# Substitutions in a minibinder against a phage neck terminator protein

The target was a phage neck terminator protein from Acetobacter sp., or possibly one domain of it. Its site ran across several strands, with hydrophobic side chains bordered by polar and charged ones, and onto adjoining helices and loops.

Target sequence: MSAVLAPTQSQLYAGIRAWVAGLLPTGVQVVRGQQNRAAPPLAAFVTMLITGREPLATAGWRYTATTRDISETACVSLQLAVFGPDAHDHAQTLCAAWRDRQAADFFILQGIPAAPLYVSHARQVPLSDGEHQYQACWMLDLDMQVTFSLSLPQDFATTLSAVTVLADRPHPPEE

Starting 75-residue minibinder: SVSATVENQEGIVEFLRSQGVSLADLATDDAKIEDRKEGDVRQVDIDAPETGLAVRITRKDGVLTVTLTRGPPHH

The predicted pose of the binder on its target:
Amino acid sequence: MSAVLAPTQSQLYAGIRAWVAGLLPTGVQVVRGQQNRAAPPLAAFVTMLITGREPLATAGWRYTATTRDISETACVSLQLAVFGPDAHDHAQTLCAAWRDRQAADFFILQGIPAAPLYVSHARQVPLSDGEHQYQACWMLDLDMQVTFSLSLPQDFATTLSAVTVLADRPHPPEE
Amino acid sequence: SVSATVENQEGIVEFLRSQGVSLADLATDDAKIEDRKEGDVRQVDIDAPETGLAVRITRKDGVLTVTLTRGPPHH
């Protein structure tokens, strides 16, 4: 048995890409990082950039792993920049879906250990300093809770982890 | 580098958190994990060059030890 640390940054980006692509019209590209303004005028696309990772776990809040897993939650901050002639409407669609159960249900279905926490209002932003502006972009700031897991060989595990879960009730059930 | 002996797997995360390190800081695209077993010693090394972090988790003679090494980030 080998140790595994997940999700990776690439796995998170793949999940966000799939989520965006499923909500916007066919032909809207979804790419990592900030887009250079070499794109043709009127091109419809979305850029994704992870901007921060802050642990959420505190002294009074803990996840208990199985005998083989250690987990920790973090707030992952993500910026989406939406381009194209319908960019404002597309950004509003993403905002609505992020605030709705649609996004949470999507990540569950895809097996991605992420849950939406927050999305900003869409704001219009000029494309660049010192370059011609071919189109405005609409910017979103998203926060999501991500559960990061380190799976270790059983040699590191203790049976006490299972007993600790039963004796420690860090969270009420969500219902 | 800084080390601690911990009682269980949860102690690994608690130690790292006390040092300002999260699992998210380790879960970079360039992270490498090596897992070695030699006799009664089991060791996992996590090397995350992008964030300049390296973590070693060792079980030897029933003792669980976590070592954190910080270096310059590579990106």

All structures and binding changes here were computed, with none measured in the lab. Each design was made from the best so far, the working design, and compared with it.

## Design 1: I33F

On a first look at the prediction, I33F seemed to hurt binding. In the binder's second strand, isoleucine had rested against target A3, V4 and L5. Phenylalanine lost V4, suggesting that the ring fitted this stretch less well.

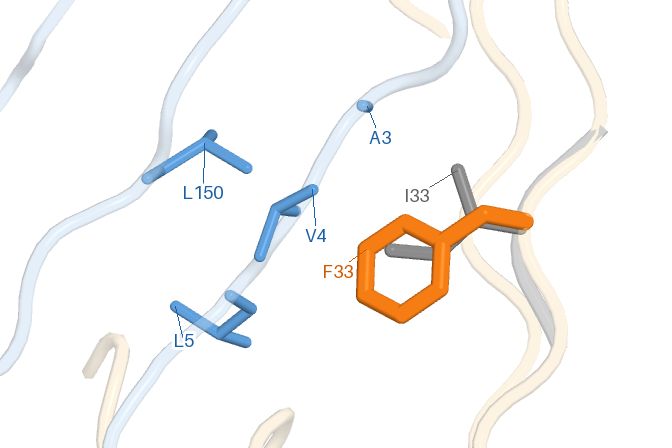
I33F beside target A3, V4, L5 and L150, with the old side chain gray, the new one orange and target residues blue. Here and below, any dashes link polar atoms that lie close in one sampled model; the description keeps to bonds found in a majority of the models.

## Design 2: I12Y/R59K

The I12Y/R59K variant was expected to bind far more weakly than the working design. Binder helix position 12 traded target I70 for L152, and binder Q9 and L64 lost target F156. Lysine preserved arginine's contacts, so I suspected the bulkier tyrosine, though neither substitution was tested alone.

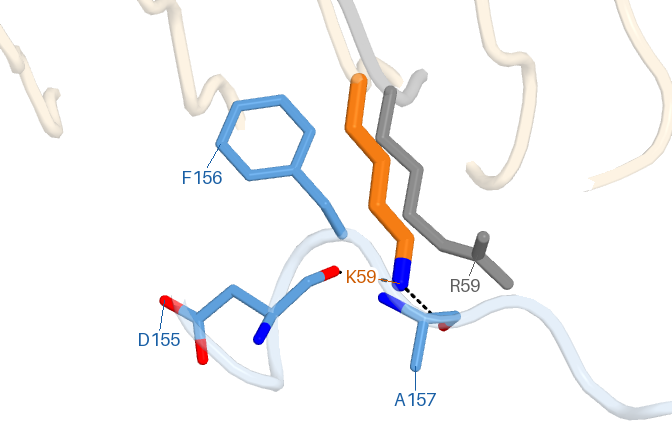
R59K beside target D155, F156 and A157.

## Design 3: Q43L

With Q43L applied, predicted binding persisted essentially unchanged. This third-strand glutamine had only grazed target F156, and leucine made no lasting contact. Binder R42 lost its hydrogen bond to the target M1 backbone at no evident cost. The substitution was not kept.

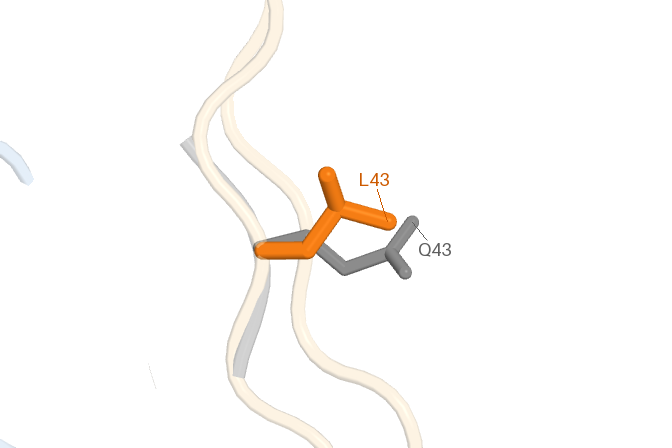
Q43L, with the old binder overlaid on the new pose and no target residue near enough to draw.

## Design 4: V13L

Introduced into this binder, V13L was a predicted improvement and gave the new working design. From the helix, valine had touched target I70 and E72, whereas leucine touched I70 and W61. Its extra reach probably suited this hydrophobic surface.

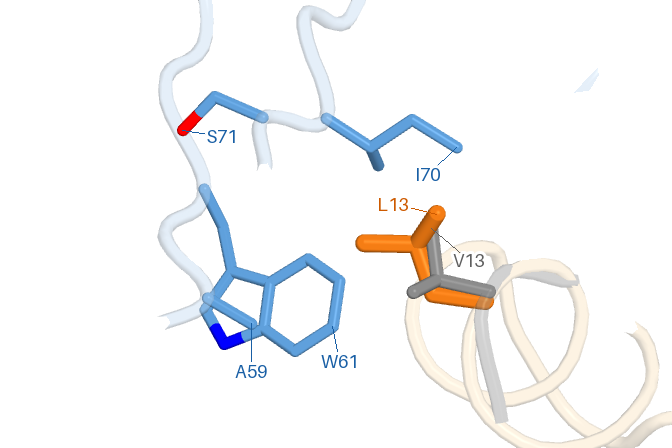
V13L near target W61 and I70, with the old binder overlaid on the new pose.

## Design 5: D35T/R42A

When D35T/R42A entered the working design, computed binding held steady, and the pair was set aside. In the binder's strands, T35 retained a hydrogen bond to the target A3 backbone. A42 gave up the salt bridge to target D155 and contacts with M1 and P153. New packing of binder K37 against target D155 may have compensated.

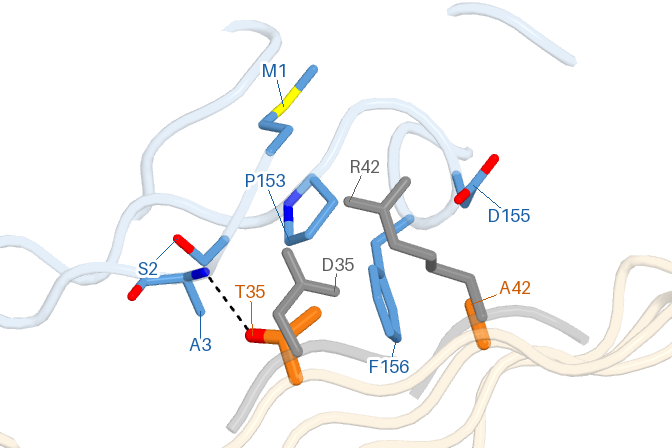
D35T/R42A with target M1, A3, P153, D155 and F156.

## Design 6: A24Y/A31M/L64M

With A24Y/A31M/L64M, the binder ranked above the working design in predicted binding and replaced it. In the binder's loop, Y24 added target V76 to R53 and F148, and M31 reached target L5, where alanine had made no stable contact. Binder M64 stayed against target F156, while binder S22 and D25 gained polar contacts with target R53. Fuller loop packing plausibly helped, but no substitution was isolated.

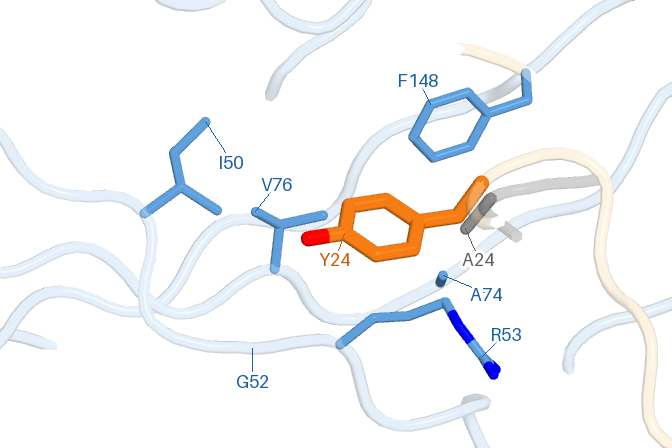
A24Y among target R53, A74, V76 and F148.

## Design 7: E14F

E14F appeared to hurt modelled binding. Neither side chain at this helix position held a target contact, and binder R59 actually gained a hydrogen bond to the target A157 backbone. The contacts did not explain the decline.

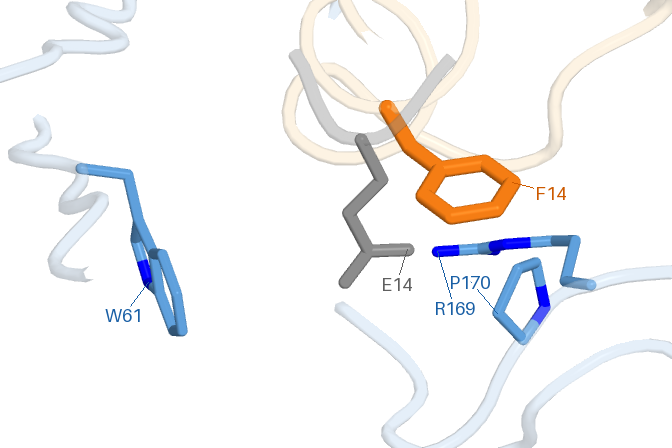
E14F with target W61, R169 and P170.

## Design 8: Q9V/L13I/D35F

Weaker binding was expected of Q9V/L13I/D35F. Shortening binder helix residue 9 lost target R68, L152 and F156 while adding A157. Binder I13 kept target I70, and binder F35 settled against target P153 and F156. The losses at position 9 may have outweighed that new packing.

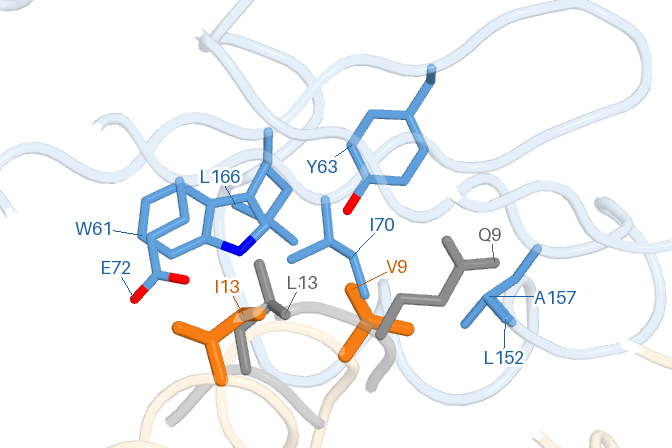
Q9V/L13I near target I70, E72, L152 and A157.

## Design 9: S22R/T28S

Applying S22R/T28S was predicted to strengthen binding, and both loop substitutions were carried forward. Binder position 22 exchanged a hydrogen bond to target R53 for packing against P55, while binder S28 remained peripheral. Binder R17 also regained a salt bridge with target E72, lost in design 6. Arginine's long aliphatic stem may have suited the proline ring.

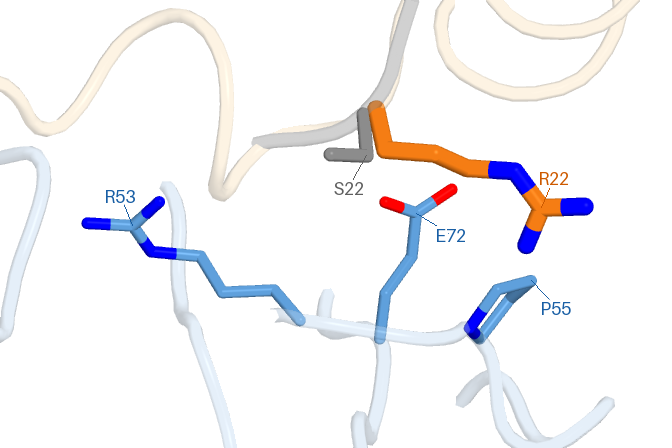
S22R beside target R53, P55 and E72.

## Design 10: L13W/D29V/I33V

L13W/D29V/I33V was a large setback for predicted binding. The binder could not be placed reliably, so its new contacts were unreadable. In its loop, D29 had hydrogen-bonded to target Q9 and S10 and paired with R32, chemistry a valine side chain cannot supply. Tryptophan's bulk in the helix or the shorter V33 could also have contributed.

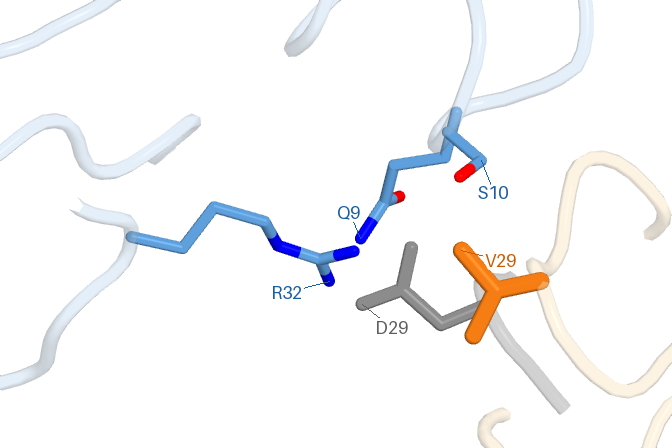
D29V with target Q9, S10 and R32.

## Design 11: L13F/R22M/R42I

When L13F/R22M/R42I was introduced, computed binding declined sharply and the pose shifted. Binder F13 left target I70 and E72 and merely brushed Y63. Binder M22 and I42 lost the arginines' holds around target P55 and D155, respectively. Disturbing several patches together probably unseated the binder.

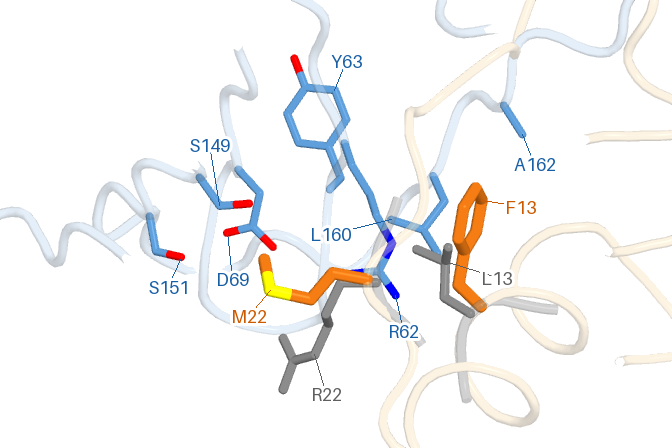
L13F/R22M with target R62, Y63, D69 and S149, the old binder overlaid on the new pose.

## Design 12: L23Y

With L23Y, the binder fell below the working design in predicted binding. This loop residue kept its backbone hydrogen bond to target E72 and most of its packing, but lost target S71. Binder I12 and I46 also came away from target I70 and L150, respectively, as though the ring had wedged the surfaces apart.

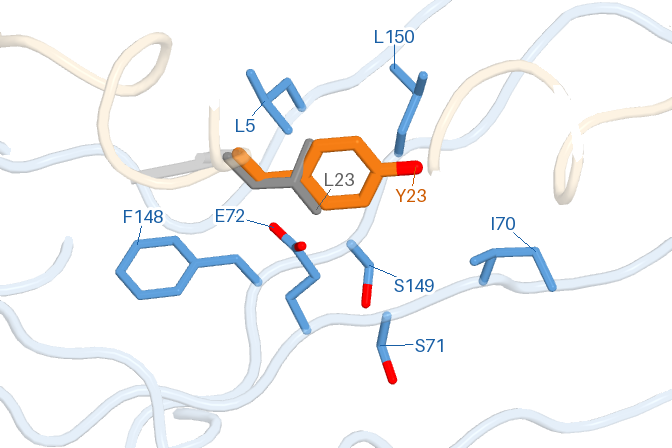
L23Y among target L5, S71, E72, F148 and L150.

## Design 13: N8G/I12K/A27V

In the prediction, N8G/I12K/A27V seemed to impair binding. Binder A27 had allowed a backbone-to-backbone hydrogen bond with target Q9, which V27 lost despite gaining target T8 and R53. Binder K12 bonded to the target F156 backbone but brought charge near hydrophobic I70 and L152. Either could have been costly, while binder G8 remained marginal.

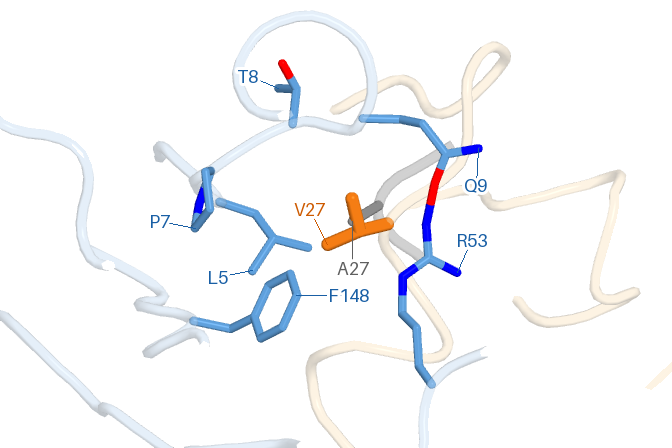
A27V near target L5, T8, Q9, R53 and F148.

## Design 14: N8H/Q9E/I57L

The N8H/Q9E/I57L variant was expected to bind about as tightly as the working design, which was retained. Binder E9 formed a salt bridge with target R68 but released L152 and F156, perhaps an even trade. Binder H8 only skimmed the target, and L57 reproduced isoleucine's packing from the fourth strand.

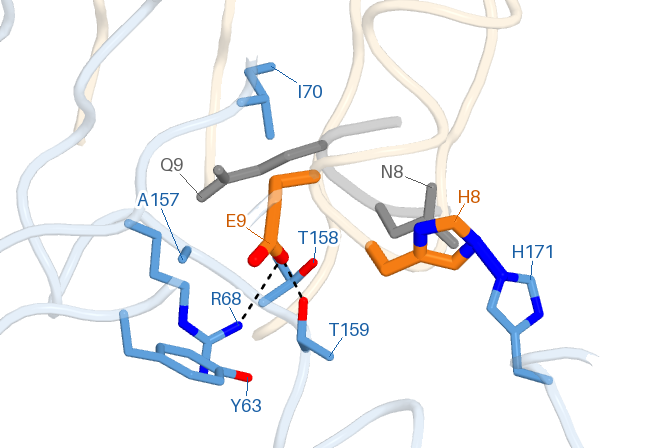
N8H/Q9E beside target R68, I70, T158 and T159.

## Design 15: N8P/R22H/D29N

With the loop substitutions N8P/R22H/D29N applied, modelled binding weakened. Binder P8 gained packing against target T158 and V165, and binder H22 hydrogen-bonded to target E72. Neutral N29, however, lost the salt bridge to target R32 and the hydrogen bond to target Q9. That suggested a role for the charge without isolating it.

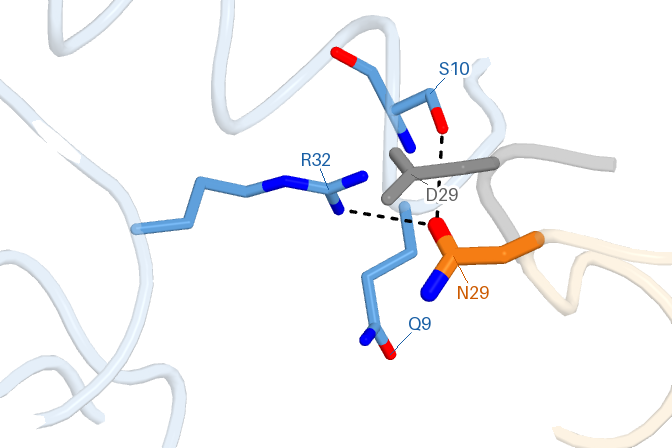
D29N with target Q9, S10 and R32.

## Design 16: R22S

The reversion R22S was a predicted setback. Serine recovered its hydrogen bond to target R53 but left P55, and binder L13 and R17 lost packing against target E72. Because binder S28 remained, this comparison isolated the arginine and supported its part in design 9.

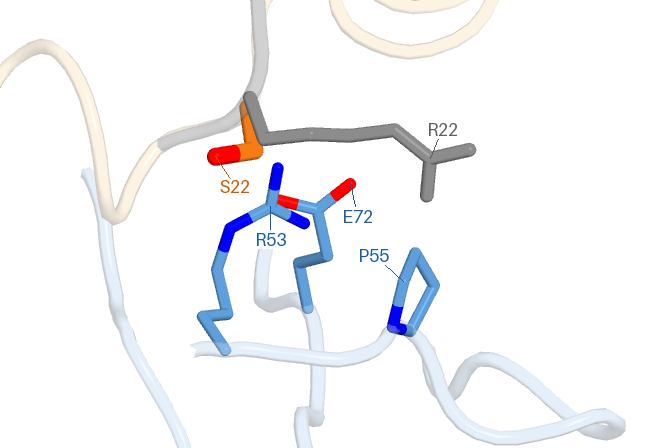
R22S beside target R53, P55 and E72.

## The final design and what this target wants

Design 9 was the best overall, carrying V13L/S22R/A24Y/T28S/A31M/L64M. It had a confidently modelled interface and far better predicted binding than the start.

Final sequence: SVSATVENQEGILEFLRSQGVRLYDLASDDMKIEDRKEGDVRQVDIDAPETGLAVRITRKDGVMTVTLTRGPPHH

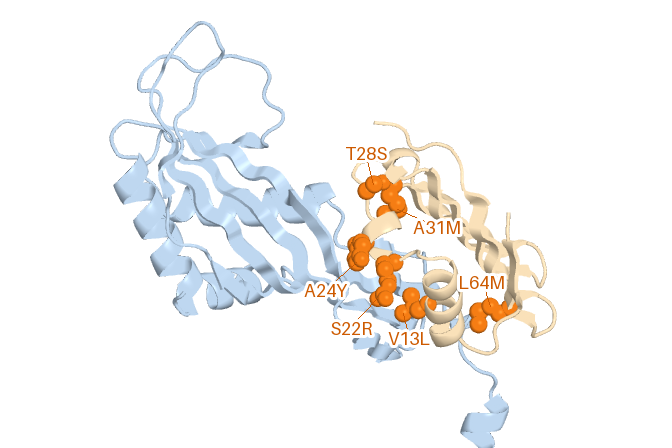
The final complex, with the target pale blue, the binder pale orange and side chains differing from the start as orange spheres.

The predictions favored a hydrophobic center of well-matched size. Binder I12 and L13 covered target I70, and binder L23 lay against target L5, F148 and L150. From the binder's strands, I33 met target A3 and V4, while binder V44, I46, I57 and M64 covered target L150, L152 and F156. Single substitutions supported leucine over valine at binder position 13 and arginine over serine at 22. Y24, M31 and M64 were favored only as a group.

Around that center, the favored designs kept binder D29 paired with target R32 and a small A27 beside the target Q9 backbone. Binder R17 paired with target E72, and binder K37 and R42 with target D155, although R42 proved replaceable alongside D35T.

The predictions argued against tyrosine at binder position 23 and phenylalanine at 14 or 33. Less certainly, because the substitutions came in combinations, they also disfavored aromatics at 12 or 13, lysine at 12, valine at 9 or 27, and removing the carboxylate at 29.